# Mutating a nanobody against a bacterial peptidyl-prolyl cis-trans isomerase

A tryptophan, grouped with tyrosine and phenylalanine side chains in an aromatic pocket, marked the site studied on this bacterial peptidyl-prolyl cis-trans isomerase. The binder was a 120-residue nanobody. All structures and binding changes were computed, and none was measured at the bench.

Target sequence: MTALKLEDTQVGTGPEAITGDTVEVHYIGRLADGKQFDTSCDRGQPFSFRLGAGQVIPGWDSGIVGMKVGGKRRLFIPANLAYGAASPSPDIPANSPLIFDVELLKVTKP

Starting nanobody: EVQLAESGGGLVEPGGSLRLSCAASGRTISSYSLGWGRQAPGKQRELVATITDGGITKYVDSVKGRFTISRDNAKNTVYLQMNSLKPEDTAVYYCNAFDLERKNVLEFSWGQGTQVTVSS

Predicted structure:
Amino acid sequence: MTALKLEDTQVGTGPEAITGDTVEVHYIGRLADGKQFDTSCDRGQPFSFRLGAGQVIPGWDSGIVGMKVGGKRRLFIPANLAYGAASPSPDIPANSPLIFDVELLKVTKP
Amino acid sequence: EVQLAESGGGLVEPGGSLRLSCAASGRTISSYSLGWGRQAPGKQRELVATITDGGITKYVDSVKGRFTISRDNAKNTVYLQMNSLKPEDTAVYYCNAFDLERKNVLEFSWGQGTQVTVSS
Repeated sequence: MTALKLEDTQVGTGPEAITGDTVEVHYIGRLADGKQFDTSCDRGQPFSFRLGAGQVIPGWDSGIVGMKVGGKRRLFIPANLAYGAASPSPDIPANSPLIFDVELLKVTKP
Repeated sequence: EVQLAESGGGLVEPGGSLRLSCAASGRTISSYSLGWGRQAPGKQRELVATITDGGITKYVDSVKGRFTISRDNAKNTVYLQMNSLKPEDTAVYYCNAFDLERKNVLEFSWGQGTQVTVSS
């Protein structure tokens, strides 16, 4: 896996997320072997961040742009758009590509 | 929430050294994984070094052997010793913190950054 790949599993009908917006999502993050390392669902609250602001890995800042509220997208993120060689977590080995399933719940314009 | 303040950047000649410091406040860092990232003009921010709460370090290949990350939990501070600096190391350097207990590695707590410029 050498480039960001996006698969819309459901196209939303609501507002479109663009760079600069605050977005709220639910997500499930998995390693290439399918092992889950993180999910917002276990915490019972959506995850919120400003799209394009570097608050998340680059694969998210690039990969969530263009989603519409109500949509679901699978992100296939190469390691260099995730954590690279310097992973901060023992659950994510160095140079791991990541797979996220993301559901866009809300877009708030700046 | 944790606040991070970087210092120690500057202008240095190729082959030179700098030591960056990052003071954390608001929370103690003992349970955090800490790191340094950098952002060169026109490029995405990249993590270059991390250190776990247990002291395990990781580096990107481009800095391995030249950069050393360390932490002092008693001073609530993380450091980056940068040796044998090259022009390609020119960037704004940011420290960051990851709360391993929450397993929310997606959310980056970043400081304001400190500029490092390597130029002859």

Positions are numbered sequentially along each chain, without an antibody numbering scheme. Initially, the binder's CDR3 placed L106 against target Y27, F47, I57, W60 and F100, while CDR1 and CDR2 met the target loop around P88. Each step mutated the best design so far, called the reference, and was compared with it.

## Step 1. Position 102

The mutation was R to W at position 102 in CDR3, where the arginine only grazed target R43. It was predicted to destabilize the complex severely. No reliable binding pose emerged, and so faint an original contact does not explain the loss.

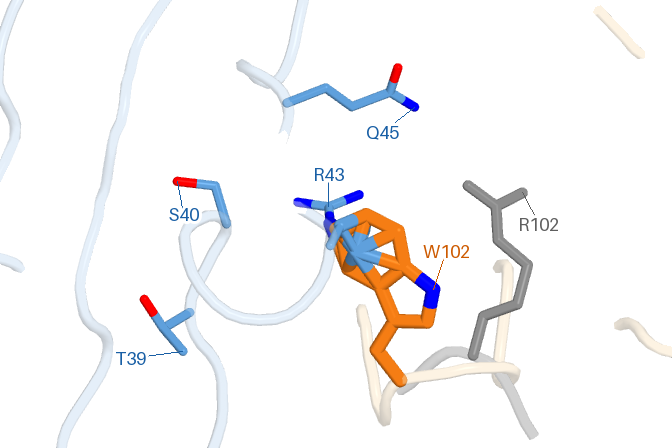
R to W at binder position 102 near target S40, R43 and Q45, with the old side chain gray, the new one orange and target residues blue. The close-ups each come from a single predicted structure, whose polar contacts are dashed; some don't hold up in repeat predictions, and the text doesn't count them.

## Step 2. Position 100

CDR3 residue L100, which brushed target P88, was changed to Y. Computed binding went down sharply, and the nanobody could not be placed with confidence. The larger, more polar ring may not have fitted beside the target loop.

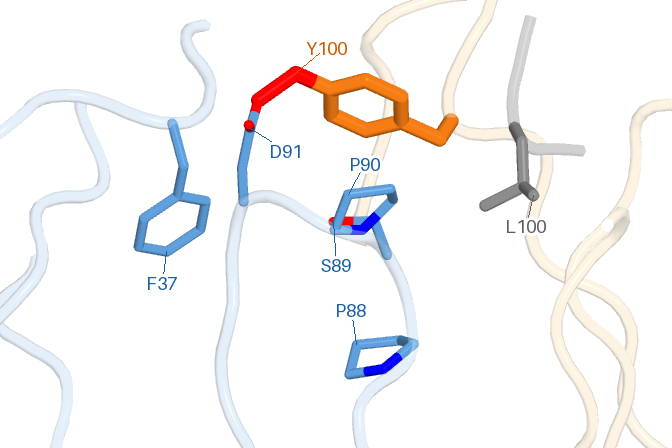
L to Y at binder position 100, with target F37, P88 and D91.

## Step 3. Position 108

This step made the change F to Q at position 108 in CDR3. The phenylalanine lay against target Q55, V56, I57 and Y83, and its backbone hydrogen-bonded to that of Q55.

The mutant was a better predicted binder and became the reference. Glutamine kept the Q55 contacts and added hydrogen bonds to the backbone of target G54 and V56, while binder K58 came to rest on target A86. An amide may suit this loop's available backbone groups better than a nonpolar ring.

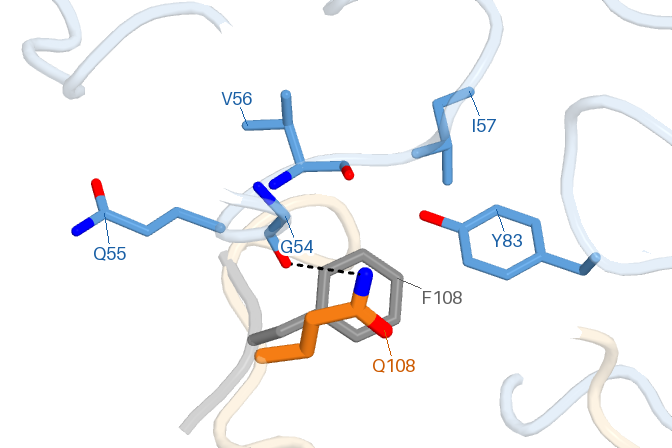
F to Q at binder position 108, with target G54, Q55, V56, I57 and Y83.

## Step 4. Position 50

In CDR2, T50 hydrogen-bonded to the backbone of target A86 and S87 and touched both residues and P88. Changing it to I was predicted to be damaging. Isoleucine retained only contact with A86, and binder K58 and V105 lost their packing against target A86 and Y83, respectively. The missing hydroxyl was the likely cause.

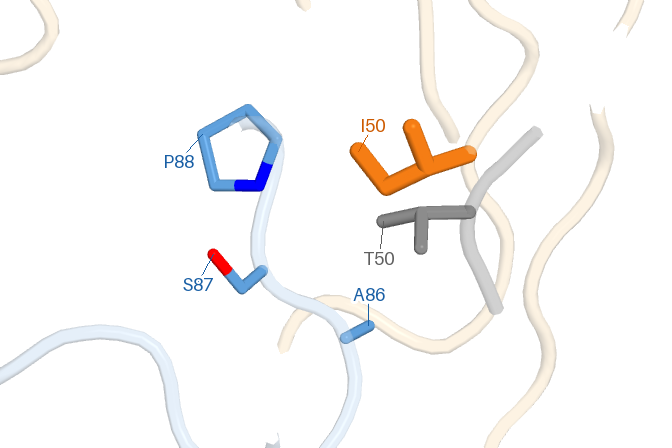
T to I at binder position 50, with target A86, S87 and P88.

## Step 5. Positions 59 and 98

Two mutations were combined: Y to R at position 59 in CDR2, and F to G at position 98 in CDR3. The tyrosine skimmed target A85 and A86, and the phenylalanine rested on target Y83 and P88.

Predicted affinity fell steeply, leaving no dependable pose. Glycine removes a packing surface and arginine adds a charge, but their effects could not be separated.

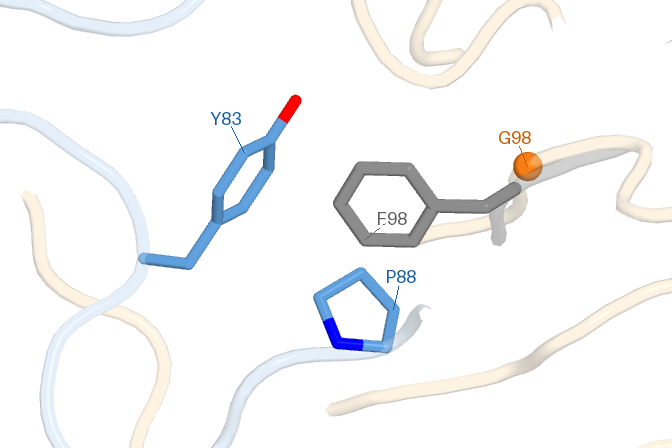
F to G at binder position 98, with target Y83 and P88.

## Step 6. Positions 33 and 105

Here S to L at position 33 in CDR1 accompanied V to I at position 105 in CDR3. The serine touched target P88 and hydrogen-bonded to its backbone. The valine contacted target F37 and Y83, with a backbone hydrogen bond to the latter.

The pair gave a far poorer predicted binder whose placement was uncertain. Loss of the serine hydroxyl or added bulk at either position could have contributed.

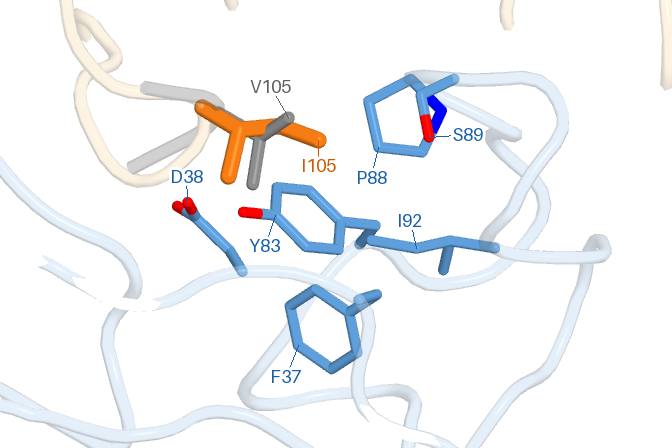
V to I at binder position 105, with target F37, D38, Y83 and P88.

## Step 7. Position 58

K58 of CDR2, lying along target A86 and S87, was changed to N. Computed binding dropped greatly. Asparagine hardly reached S87, and binder T50 lost its hydrogen bond to target A86 and its contact with P88. Lysine's long side chain may have helped seat CDR2 against this loop.

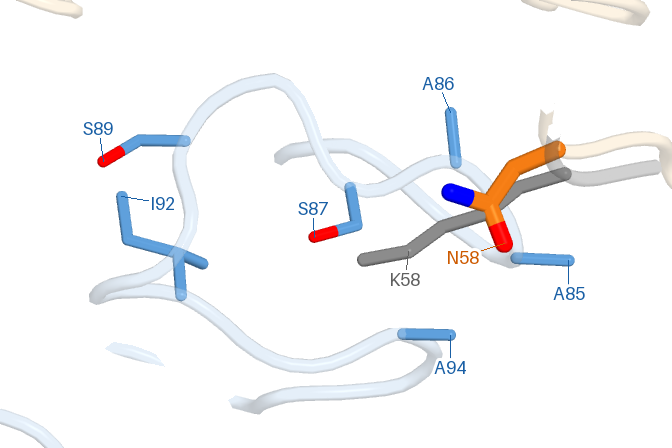
K to N at binder position 58, with target A85, A86 and S87.

## Step 8. Position 98

The mutation F to V at position 98 replaced the ring that met target Y83 and P88. It was predicted to be tolerated, with no clear gain, so the reference stood.

Valine still touched P88, which may have been sufficient. Binder Q108 lost its hydrogen bonds to target G54 and V56, suggesting that these were not essential.

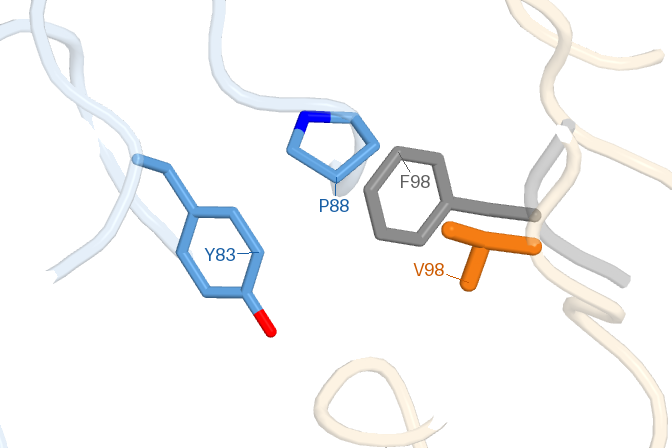
F to V at binder position 98, with target Y83 and P88.

## Step 9. Position 58

The lysine on target A86 and S87 was next changed to D. A large destabilization was predicted, and no credible pose was found. Like asparagine, aspartate is short and lacks a positive charge, so the loss of reach or of charge may have mattered.

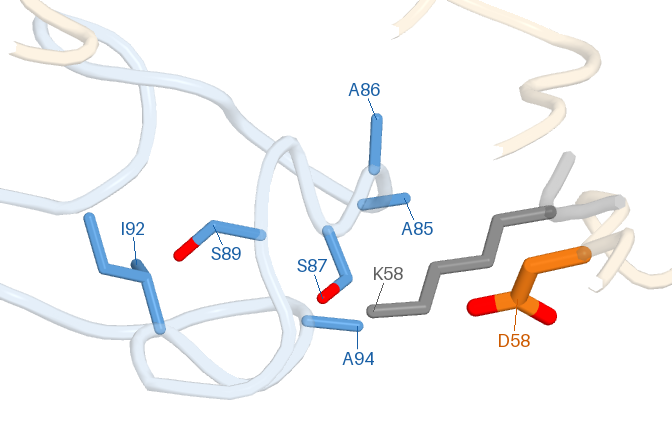
K to D at binder position 58, with target A85, A86 and S87.

## Step 10. Positions 98 and 108

F to V at position 98 was paired with Q to H at position 108. The phenylalanine contacted target Y83 and P88, while the glutamine lay on target Q55 and hydrogen-bonded to the backbone from G54 to V56.

Predicted affinity fell. Valine kept P88, and histidine kept the Q55 backbone bond, but it touched Y83 and made no bonds to G54 or V56. Since valine alone had been tolerated, histidine was the likelier cause, perhaps because a ring fits here less well than a flexible amide.

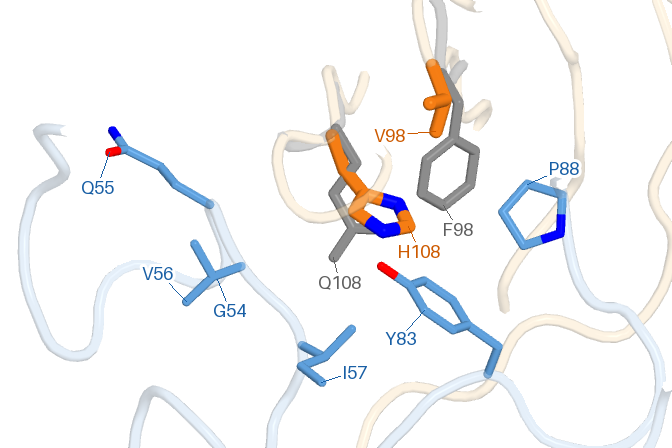
Q to H at binder position 108 and F to V at 98, with target Q55, V56, Y83 and P88.

## Step 11. Position 105

V105, which touched target F37 and Y83 and bonded to Y83 through its backbone, was changed to R. Computed binding was essentially unchanged, and the mutation was not kept.

Arginine preserved the F37 contact and the Y83 bond, and added packing and a backbone hydrogen bond with target D38 and a salt bridge to D91. The cost of immobilizing a long, charged side chain may have offset these gains.

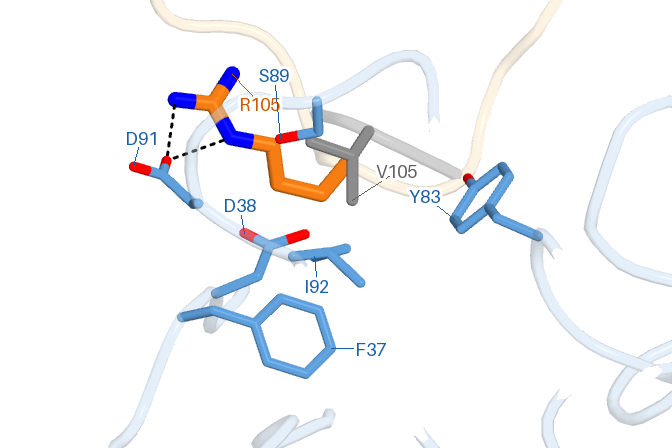
V to R at binder position 105, with target F37, D38, Y83 and D91.

## Step 12. Position 100

The change L to I at position 100 altered a residue in marginal contact with target P88. Predicted affinity held level, and leucine was retained. Isoleucine made no lasting target contact. Together with the tyrosine result, this suggested a position that contributes little directly but has limited room.

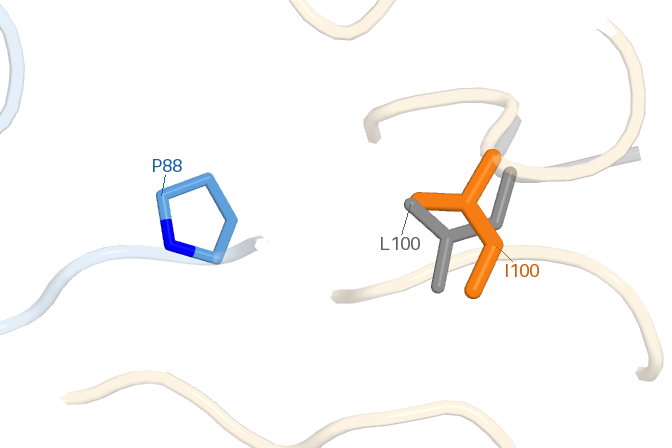
L to I at binder position 100, with target P88.

## Step 13. Position 107

E107 in CDR3 leaned on target F47 and was changed to S. The mutation was predicted to be neutral and was not carried forward. Serine only brushed target F47 and Q55, so neither the charge nor the length of glutamate appeared necessary.

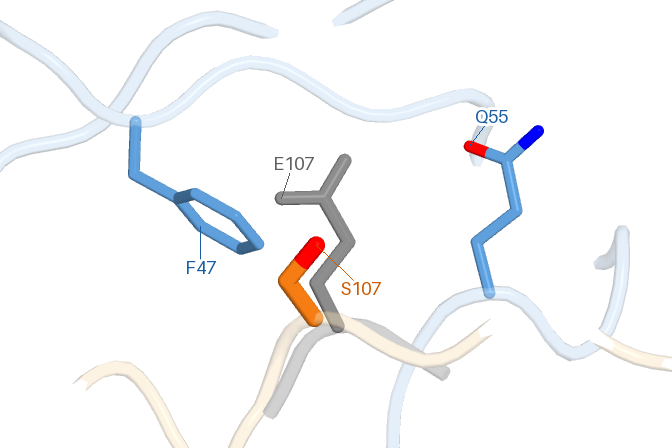
E to S at binder position 107, with target F47 and Q55.

## Step 14. Position 50

This mutation was T to R at position 50, where threonine nestled against target A86, S87 and P88 and bonded to the loop's backbone. It was predicted to be highly damaging, and no well-defined complex formed. Arginine, like isoleucine, is larger and has no hydroxyl, which pointed to a need for a small hydrogen-bonding residue.

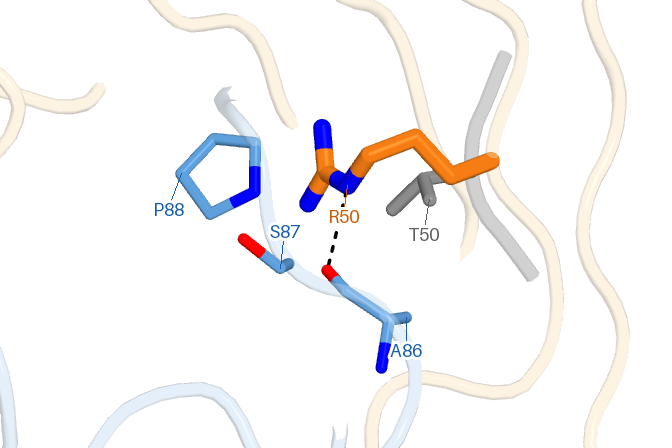
T to R at binder position 50, with target A86, S87 and P88.

## Step 15. Position 33

S33, the CDR1 residue hydrogen-bonded to the backbone of target P88, was changed to I. The result was a poorer predicted binder.

Isoleucine touched P88 but could not form that bond. Binder T50 also lost its bonds to target A86 and S87, and binder K58 left A86. A bulky nonpolar residue probably displaced the loop, which would also fit the leucine result in step 6.

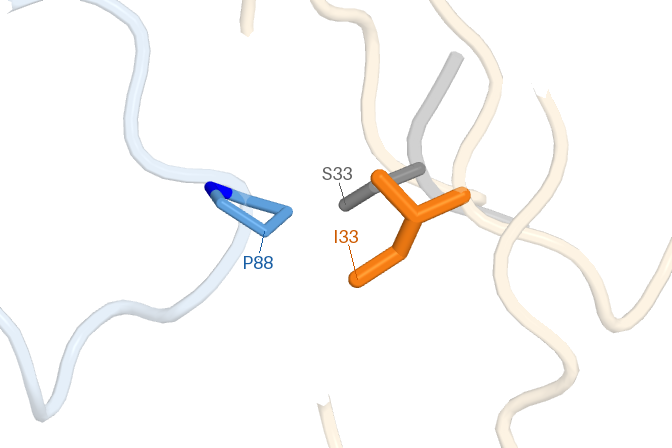
S to I at binder position 33, with target P88.

## Step 16. Position 59

The step tested Y to I at position 59, where tyrosine made only glancing contact with target A85 and A86. Computed binding went down drastically, without a trustworthy pose. Those contacts do not account for the effect. The tyrosine, also replaced in step 5, may instead support the nanobody's own structure.

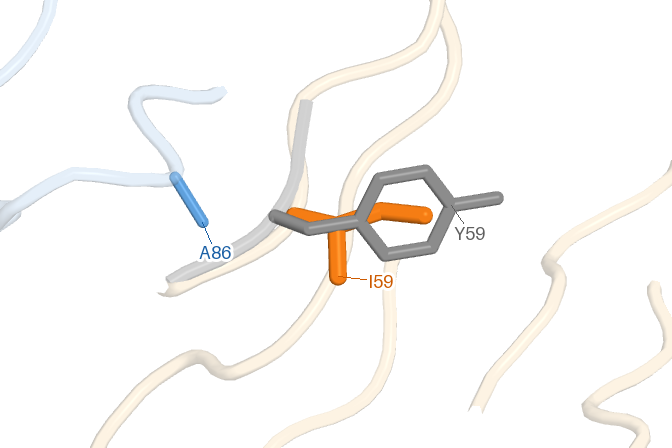
Y to I at binder position 59, with target A86.

## Step 17. Positions 105 and 107

V to S at position 105 was made together with E to L at position 107. Valine had contacted target F37 and Y83, and glutamate target F47. The combination was predicted to stabilize the complex and became the reference.

Serine kept the F37 contact and the Y83 backbone bond, and engaged target D38 through packing and both side-chain and backbone hydrogen bonds. Leucine lay on F47. Elsewhere, binder L47 reached target P88 and binder F98 reached S89, while Q108 lost its bonds to target G54 and V56. A hydroxyl suits an aspartate and leucine suits an aromatic face, but neither mutation was tested alone.

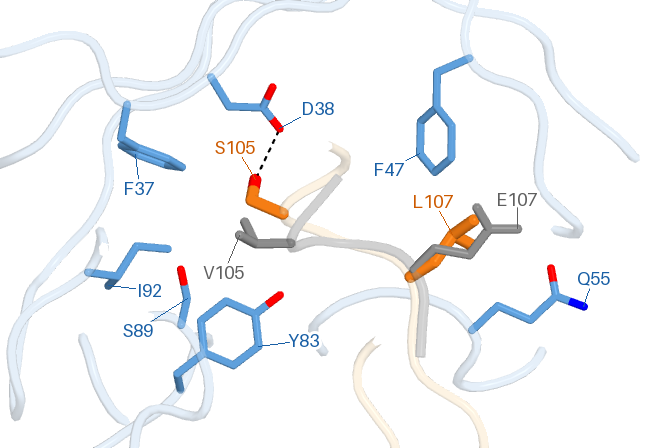
V to S at binder position 105 and E to L at 107, with target F37, D38, F47 and Y83.

## Step 18. Position 106

L106 of CDR3 occupied the pocket formed by target Y27, F47, I57, W60 and F100, and was changed to S. Predicted affinity fell.

Serine touched target V56 and W60 and gained a backbone-to-backbone hydrogen bond with I57, but lost Y27, F47 and F100. Binder K58 also left target A86. A small polar side chain probably left the nonpolar pocket underfilled.

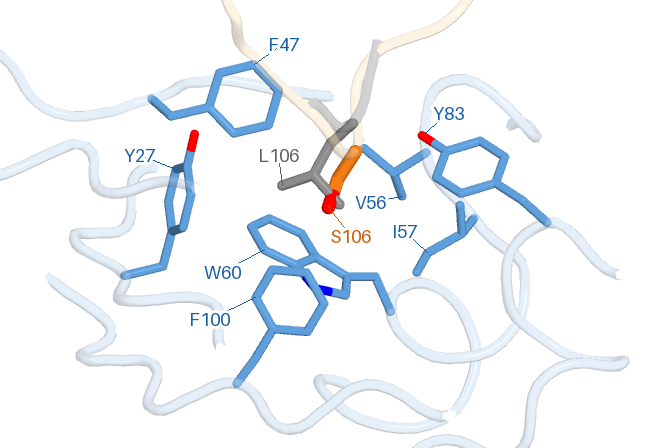
L to S at binder position 106, with target Y27, F47, I57, W60 and F100.

## Step 19. Position 106

The same pocket-filling leucine was changed to P. This was predicted to be advantageous, and the mutant became the reference.

Proline contacted target Y27, F47, V56, W60 and F100 and formed the backbone bond with I57. Binder K103 gained a salt bridge to target D91, binder N104 a hydrogen bond to R43, and binder Q108 contact with V56, although framework W110 lost its bond to target G54. Unlike serine, proline combined the I57 bond with aromatic packing, and its ring may also have stiffened CDR3.

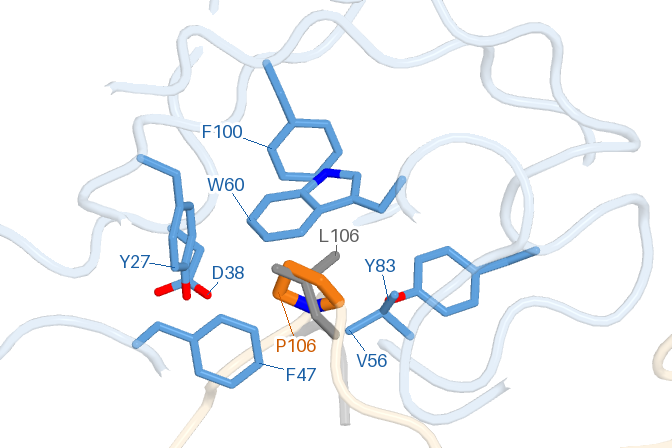
L to P at binder position 106, with target Y27, F47, V56, W60 and F100.

## The best design

The design from step 19 ranked highest, carrying S105, P106, L107 and Q108. It was a far better predicted binder than the start, with a confidently modelled interface.

Final nanobody: EVQLAESGGGLVEPGGSLRLSCAASGRTISSYSLGWGRQAPGKQRELVATITDGGITKYVDSVKGRFTISRDNAKNTVYLQMNSLKPEDTAVYYCNAFDLERKNSPLQSWGQGTQVTVSS

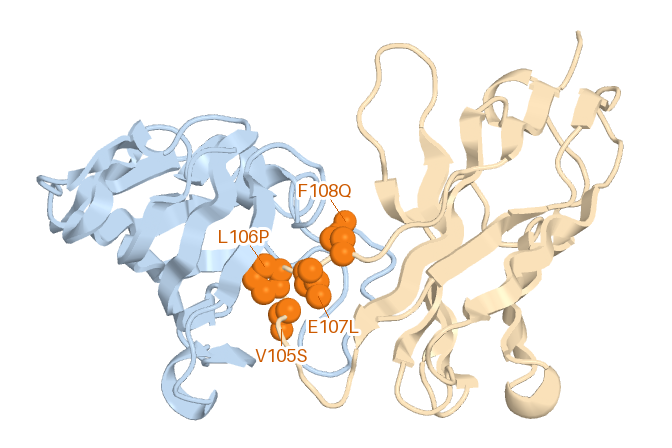
The final complex, with the target pale blue, the binder pale orange and side chains that differ from the start as orange spheres.

## What the target wants from a binder

The predictions favored a compact nonpolar residue, best of all proline, at binder position 106, filling the pocket around target W60. Beside it, they favored glutamine at 108 along target Q55 and V56 and, as a pair, serine at 105 by target D38 with leucine at 107 on F47.

At the target loop from A86 to P88, they favored small hydroxyl residues at binder positions 33 and 50, lysine at 58 and a nonpolar side chain at 98. Binder Y59 and R102 were best left in place despite their faint contacts. The changes to avoid were bulky residues at 33 or 50, short polar ones at 58 or 106, and large aromatics at 100 or 102.